Substitutions in a minibinder against a Flavobacteriales nuclear pore complex subunit

The target was a nuclear pore complex subunit from Flavobacteriales, possibly a single domain of it.

Target sequence: MQKLFIQGSKITPEISGDPESGQIQIIGRSIPENATGFYKPLLDWINSYKKEPNSKTQLSFHLDYLNSISQKIIYDILEQMVEVNSKSELIVLWKYDEDDEEILDEGKVFKSRFDLDFQLVEVPDN

Starting binder sequence: QKRRRRRRRRERSAETILRLIALLLQIYIDEYRKRNPDEDVNDEEIFSKLLPEALEEYFEIVRLNQ

In silico complex, binder last:
């Protein structure tokens, strides 16, 4: 299974997935003009990955803004990752910058909807 | 002396509150339609049933971590 890399932009996050390390990262800002099209490669990659996941998987988010469509797609991503959790260890990290209550609240909503090891992680602002 | 970030960025905006309530409502609507696939569903009826639940869940989530 191949590594995934999608370069970020001003309006789309950087996405990486490494099946050998079990590291999946989504970093930046998510206001894509075509959210379904932008995220399709990640959802396809996860659909393959979840069939034989790494023994330990870490899914991390570090976003500074999400539009409504992106929020729903992240919910769908987390639904797919429940299957990974049934097969091996999964930790979800929801990173938020210091004093960003809006991103923190979004993380609280996702955390409340899933029975996963979902950690809200404050990143200090320098 | 290090200056603090602006206080306004720590407050919840109405936009964020509404987006999260809308997210919960969309999830509820999707679950309802899965459960009732053949029902000829009036959107106003679905919203009137499910919006109060989405509002309640949002505020429960916020209160759990205050």
């Amino acid at each position: 299974m191949q590594k995934l890399f999608i370069q970020g932009s001003k309006i789309t996050p950087e996405i990486s997935g490494d099946p050998e390390s079990g590291q999946i990262q989504i970093i930046g800002r998510s206001i894509p003009e075509n959210a379904t099209g932008f995220y399709k490669p990640l959802l396809d990659w996860i659909n393959s990955y979840k069939k034989e996941p790494n023994s330990k998987t870490q899914l991390s988010f570090h976003l500074d803004y999400l539009n409504s469509i992106s929020q729903k797609i992240i919910y769908d991503i987390l639904e797919q990752m429940v299957e990974v959790n049934s097969k091996s260890e999964l930790i979800v990290l929801w990173k938020y910058d210091e004093d960003d209550e809006e991103i923190l609240d979004e993380g609280k909503v996702f955390k409340s909807r899933f029975d996963l090891d979902f950690q809200l992680v404050e990143v200090p602002d320098n | 002396q290090k200056r603090r970030r602006r206080r306004r960025r720590r407050e919840r905006s109405a936009e964020t509150i509404l987006r999260l309530i809308a997210l919960l409502l969309q999830i509820y609507i999707d679950e309802y339609r899965k459960r009732n696939p053949d029902e000829d569903v009036n959107d106003e009826e679905i919203f009137s049933k499910l919006l109060p639940e989405a509002l309640e869940e949002y505020f429960e989530i916020v209160r759990l971590n205050q």

All structures and effects on binding described here were computed, and none was tested by experiment.

With K2Y+I27W, the binder's predicted association with the target deteriorated. Binder Lys2 had only grazed target Asn126, while Ile27, in the binder's second helix, had rested against target Tyr75. The mutant could not be placed reliably on the target. Tryptophan may have been too bulky beside that ring, but neither substitution was tried alone. The starting sequence remained the working design.

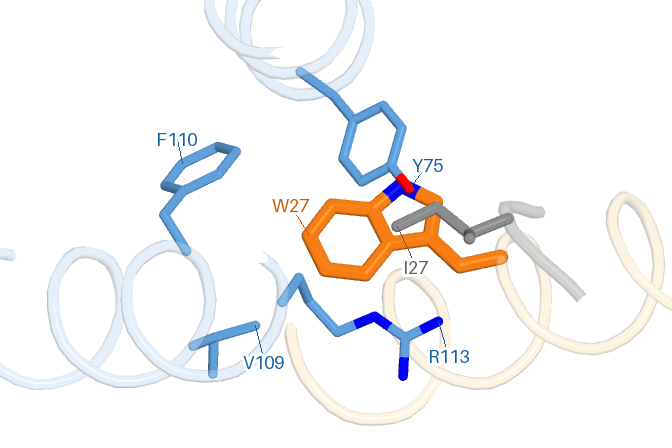
I27W with target Tyr75, Val109, Phe110 and Arg113; the old side chain is gray, the new one orange and target residues blue. The close-ups each come from a single predicted structure, whose polar contacts are dashed; the text counts only contacts that most of the models share.

K2E yielded a binder predicted to grip about as firmly as the working design, and was not kept. The glutamate found no steady partner, and binder Arg5 and Gln26 lost their respective contacts with target Asp125 and Lys72. Tolerance of a reversed charge suggested that position 2 contributed little.

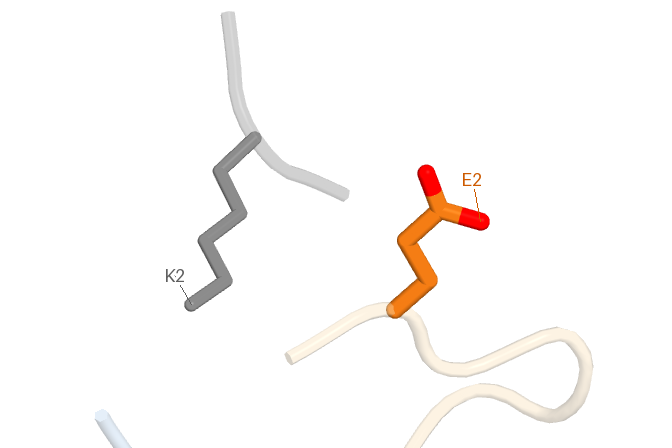
K2E, with the old binder laid onto the new pose and no target residue nearby.

No effect on affinity was expected from E11L, which was set aside. Glu11, in a binder loop, had brushed target Glu101, and leucine only skimmed that residue and its neighbor Glu102, acidic partners with little to offer a hydrophobic side chain. Elsewhere, binder Leu24 gained contact with target Arg113.

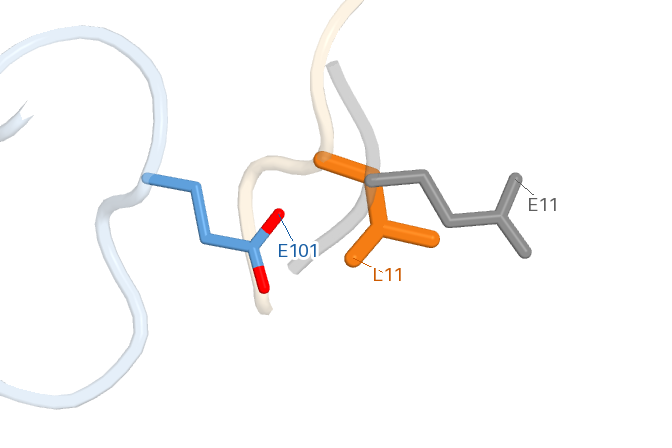
E11L beside target Glu101.

With N65Q, the modeled association seemed to hold, and the working design stayed unchanged. Asn65, in the binder's third helix, had lain against target Lys108, whereas the longer glutamine made only marginal contact. The salt bridge from binder Arg5 to target Asp125 again disappeared without evident cost.

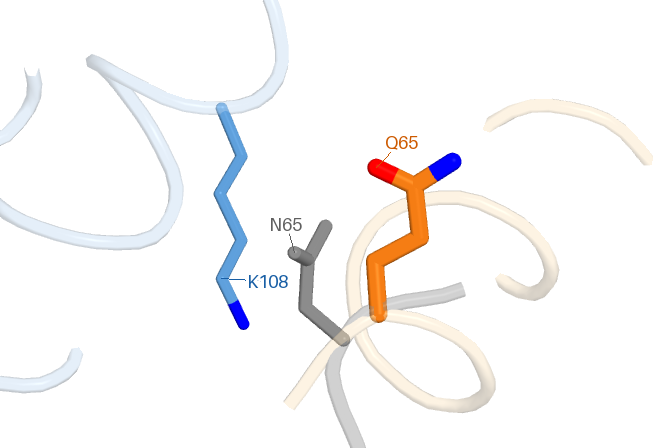
N65Q beside target Lys108.

E31V gave a binder predicted to grip less firmly, and was dropped. Binder Glu31 had formed a salt bridge with target Arg113, which valine cannot make. The mutant's position on the target was uncertain, but loss of that charge pair was a plausible cause.

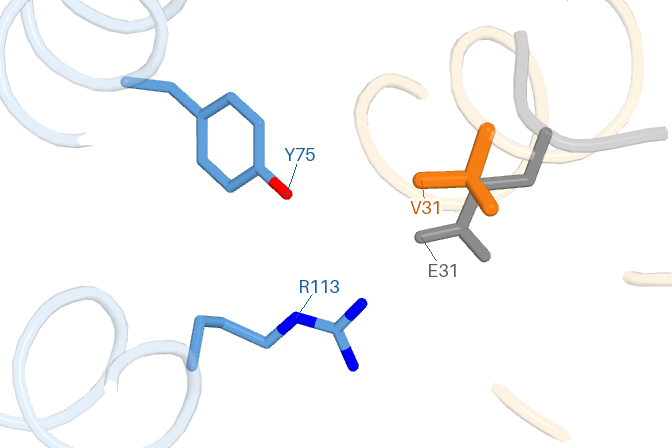
E31V with target Tyr75 and Arg113.

The expected effect of L24Y on affinity was detrimental, so leucine stayed. Binder Leu24 had made a hydrophobic contact with target Val109, and no dependable arrangement emerged with tyrosine. A larger, rigid ring bearing a hydroxyl may have fitted this spot poorly.

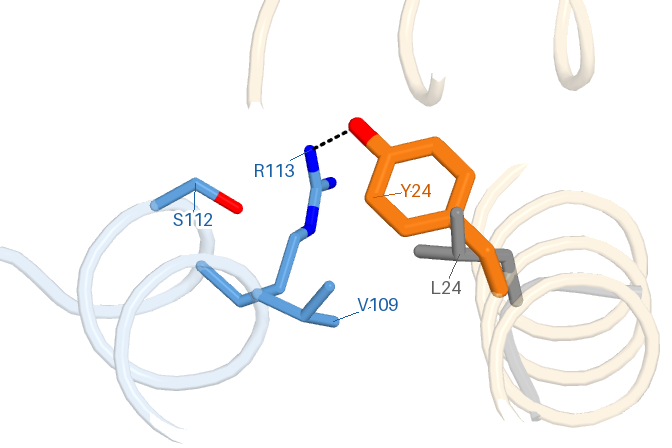
L24Y with target Val109, Ser112 and Arg113.

With R19E+L23Y, the predicted association deteriorated sharply, and the pair was discarded. Binder Arg19 had made a hydrogen bond to target Tyr65 and a salt bridge to target Glu106. Binder Leu23 had nestled among target Gln71, Lys72 and Phe110. The mutant gave no trustworthy complex. Repulsion between glutamates or crowding by the tyrosine could have been responsible, and the two could not be separated.

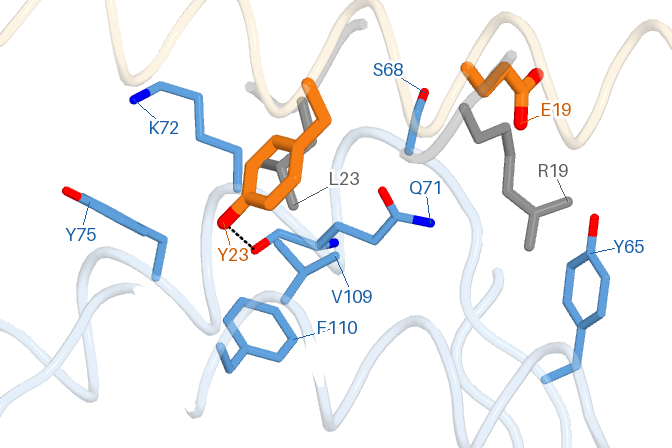
R19E+L23Y with target residues including Tyr65, Gln71, Lys72 and Phe110.

R19H produced a weaker computed grip than the working design and was not retained. Arginine's hydrogen bond and salt bridge gave way to glancing contacts with target Tyr65, Ser68 and Gln71. Histidine is shorter and mostly neutral, which suggested that this position needed reach, positive charge or both.

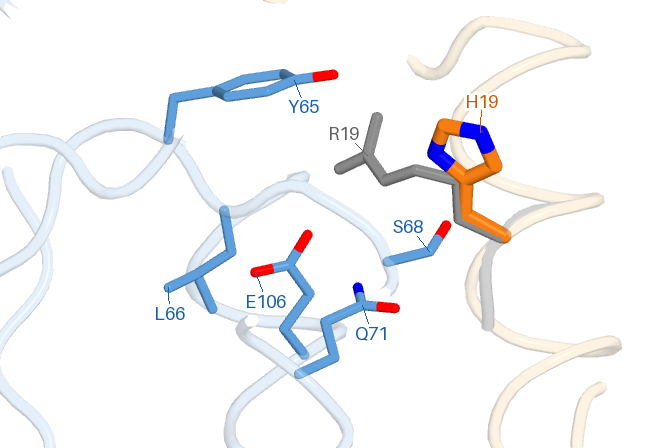
R19H with target Tyr65, Leu66, Ser68, Gln71 and Glu106.

For L24F+Q26A, the predicted effect on affinity was detrimental, and neither substitution was kept. Binder Leu24 had leaned on target Val109 and binder Gln26 on target Lys72, but the new contacts could not be established. The result was consistent with position 24 disfavoring aromatic rings, although trimming the glutamine could also have contributed.

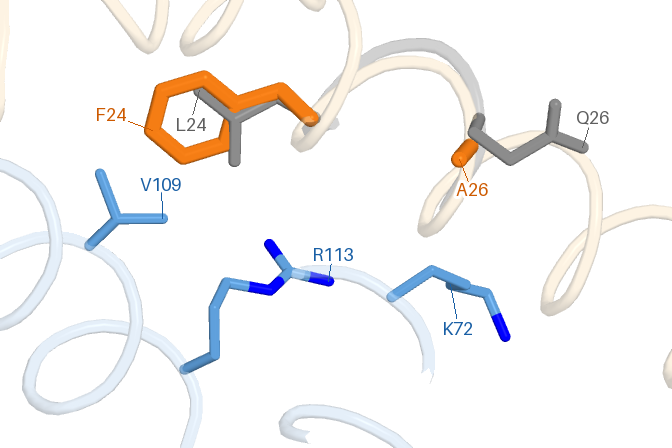
L24F+Q26A with target Lys72, Val109 and Arg113.

With L20K, the modeled association became far weaker, and the mutant was rejected. Binder Leu20 had sat against target Asp105 and Glu106. Although those acids might seem to invite a lysine, the mutant had no credible placement. Leucine probably supplied a close nonpolar fit against their carbon atoms, where burying a charge would be costly.

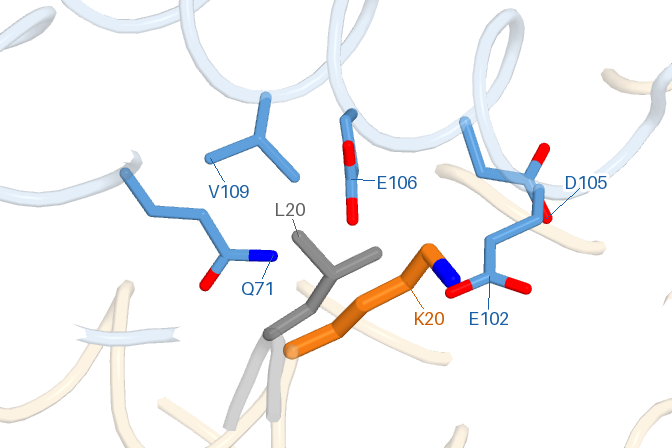
L20K with target Gln71, Glu102, Asp105, Glu106 and Val109.

E15D yielded a binder expected to grip about as firmly, and was not adopted. Binder Glu15 had lacked a consistent partner, while the shorter aspartate made a hydrogen bond to target Tyr65. Aspartate's lower helix propensity may have offset any gain.

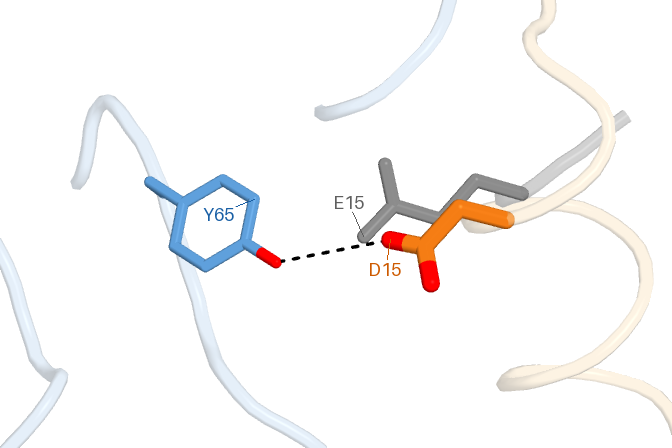
E15D beside target Tyr65.

The computed effect of T16A+R19K on affinity was beneficial, and this mutant became the working design. Binder Ala16 still lay against target Glu102 but lacked threonine's hydrogen bond to it. Binder Lys19 preserved the hydrogen bond to target Tyr65 and exchanged the salt bridge with target Glu106 for a hydrogen bond to the backbone of target Leu66. Binder Arg5 lost its bridge to target Asp125. Alanine may have steadied the helix, or lysine may have suited the target loop better, but neither could be credited alone.

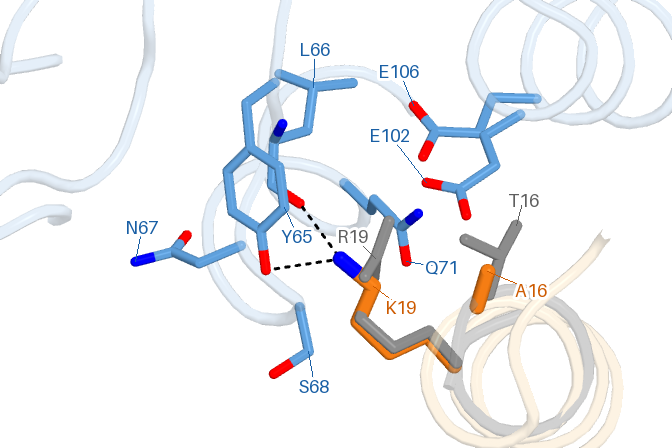
T16A+R19K with target residues including Tyr65, Leu66, Glu102 and Glu106.

With I61V, the predicted association improved, and the substitution was carried forward. Like isoleucine, the valine in the binder's third helix met target Lys108, Val109 and Ser112. Elsewhere, binder Arg9 gained a salt bridge to target Glu101, and binder Arg10 gained hydrogen bonds to the backbone of target Asp64 and Asp99. Binder Tyr28 eased away from target Arg113, and binder Lys34 lost a bridge to target Glu79. The smaller side chain may have let the whole binder settle differently.

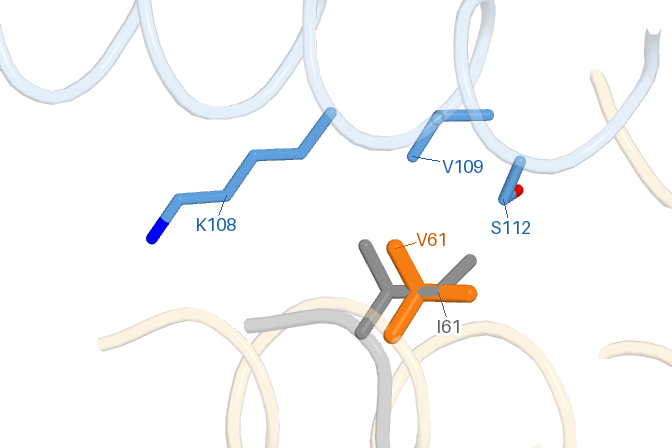
I61V with target Lys108, Val109 and Ser112.

R7L left the predicted grip about as firm as that of the new working design, and was not kept. Arg7, in the binder's first helix, had formed a salt bridge with target Asp97, whereas leucine made no lasting contact. The recently gained bonds of binder Arg9 and Arg10 also vanished, casting doubt on their importance.

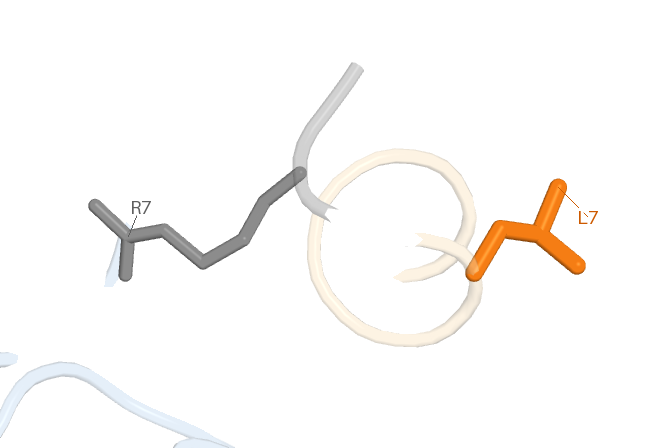
R7L, with the old binder overlaid on the new pose and no target residue in range.

No change in affinity was expected from R7Q, so arginine remained. Glutamine gave up the bridge to target Asp97 without finding another partner. Binder Arg9 lost its bridge to target Glu101, and binder Arg10 its backbone hydrogen bond to target Asp99.

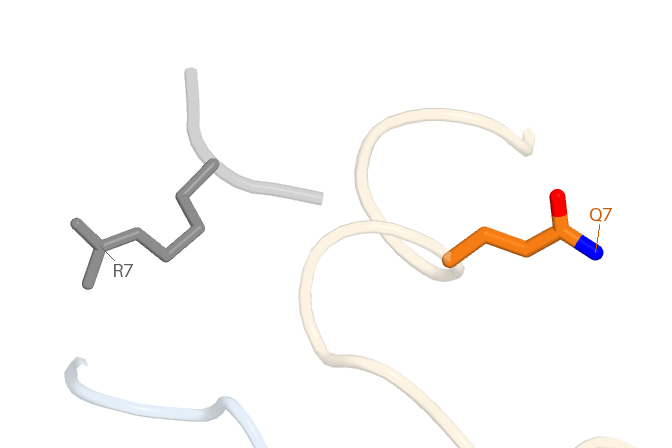
R7Q, with the old binder superposed on the new pose and no target residue nearby.

With R7N, the computed association seemed to hold, and the working design stood. Asparagine also lost the bridge to target Asp97, this time leaving other contacts intact. Three neutral replacements had now behaved alike, implying that this charge pair was dispensable.

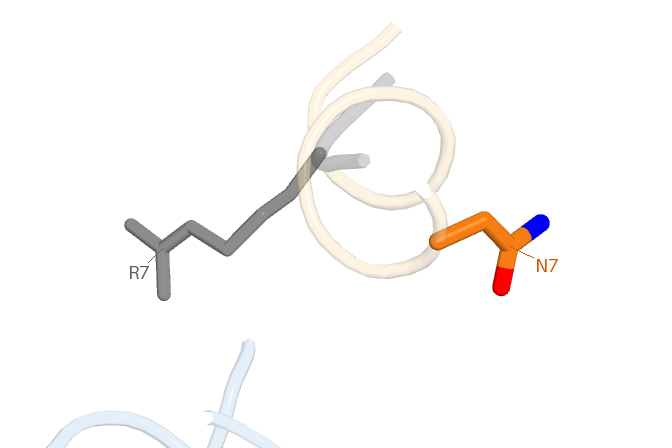
R7N, with the old binder laid onto the new pose and no target residue close enough to draw.

Y28R yielded a binder predicted to grip more firmly, and it became the working design. Binder Tyr28 had by then only grazed target Arg113, and the new arginine put a positive charge near that same positive residue. Since like charges ordinarily repel, the contacts did not explain the gain.

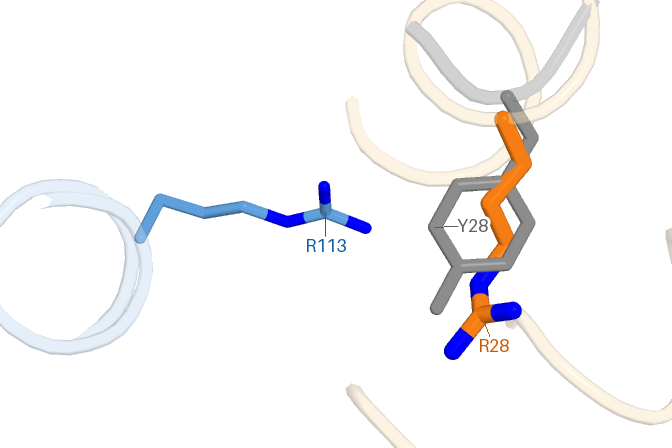
Y28R beside target Arg113.

The expected effect of R12K+L20F on affinity was strongly detrimental, and the pair was dropped. Binder Arg12 had bridged target Glu101 and Asp105, while lysine kept only the latter bridge. At binder position 20, phenylalanine still met target Asp105 and Glu106 but traded target Val109 for Glu102. Binder Ser13 and Lys19 lost their respective hydrogen bonds to target Glu102 and Tyr65. New links from binder Glu31 to target Tyr75 and binder Lys34 to target Glu79 apparently did not compensate. The ring may have displaced the helix, though the loop substitution could have shared the blame.

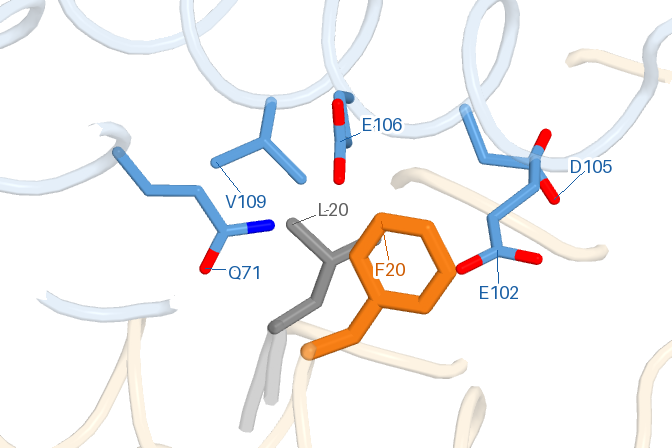
L20F with target Gln71, Glu102, Asp105, Glu106 and Val109.

With R8N, the predicted association stayed about the same, and the substitution was not adopted. Binder Arg8 had made only a faint contact with target Asp99, and asparagine made no steady one, so there was apparently little to lose.

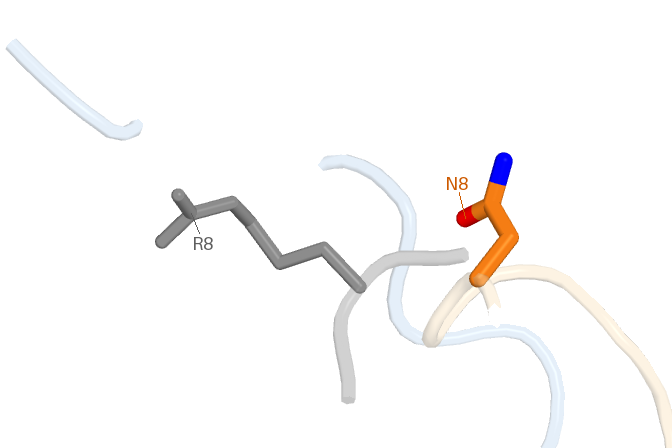
R8N, with the old binder overlaid on the new pose and no target residue nearby.

The best design overall carried T16A+R19K+Y28R+I61V. It was predicted to bind far better than the starting binder, through a confidently modeled interface.

Final binder sequence: QKRRRRRRRRERSAEAILKLIALLLQIRIDEYRKRNPDEDVNDEEIFSKLLPEALEEYFEVVRLNQ

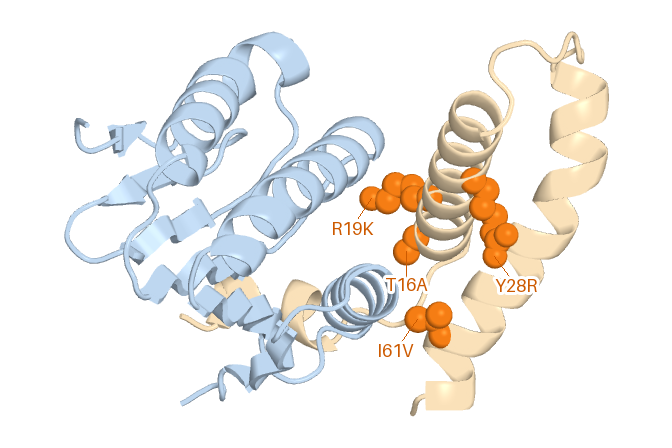
The final complex, with the target pale blue, the binder pale orange and side chains changed from the start as orange spheres.

The predictions favored an aliphatic face on the binder's second helix: Leu20 against target Asp105, Glu106 and Val109, Leu23 against target Gln71, Lys72 and Phe110, Leu24 against target Val109, and Ile27 against target Tyr75. From the third helix, binder position 61 joined this patch, with valine preferred to isoleucine.

Around that face, the predictions favored a long, positive side chain at binder position 19 reaching target Tyr65, best as lysine together with Ala16. Binder Arg10 and Arg12 met the target's acidic Glu101, Glu102 and Asp105. Binder Asp30 paired with target Lys72, and binder Glu31 and Glu57 with target Arg113. Arginine was preferred at binder position 28 for no evident reason, while positions 2, 7, 8, 11, 15 and 65 tolerated the single substitutions tried.

The predictions argued against lysine at binder position 20, histidine at 19, tyrosine at 24 and valine at 31. Every mutant with an aromatic ring at 20, 23, 24 or 27 was also predicted to bind worse, although only L24Y isolated that effect.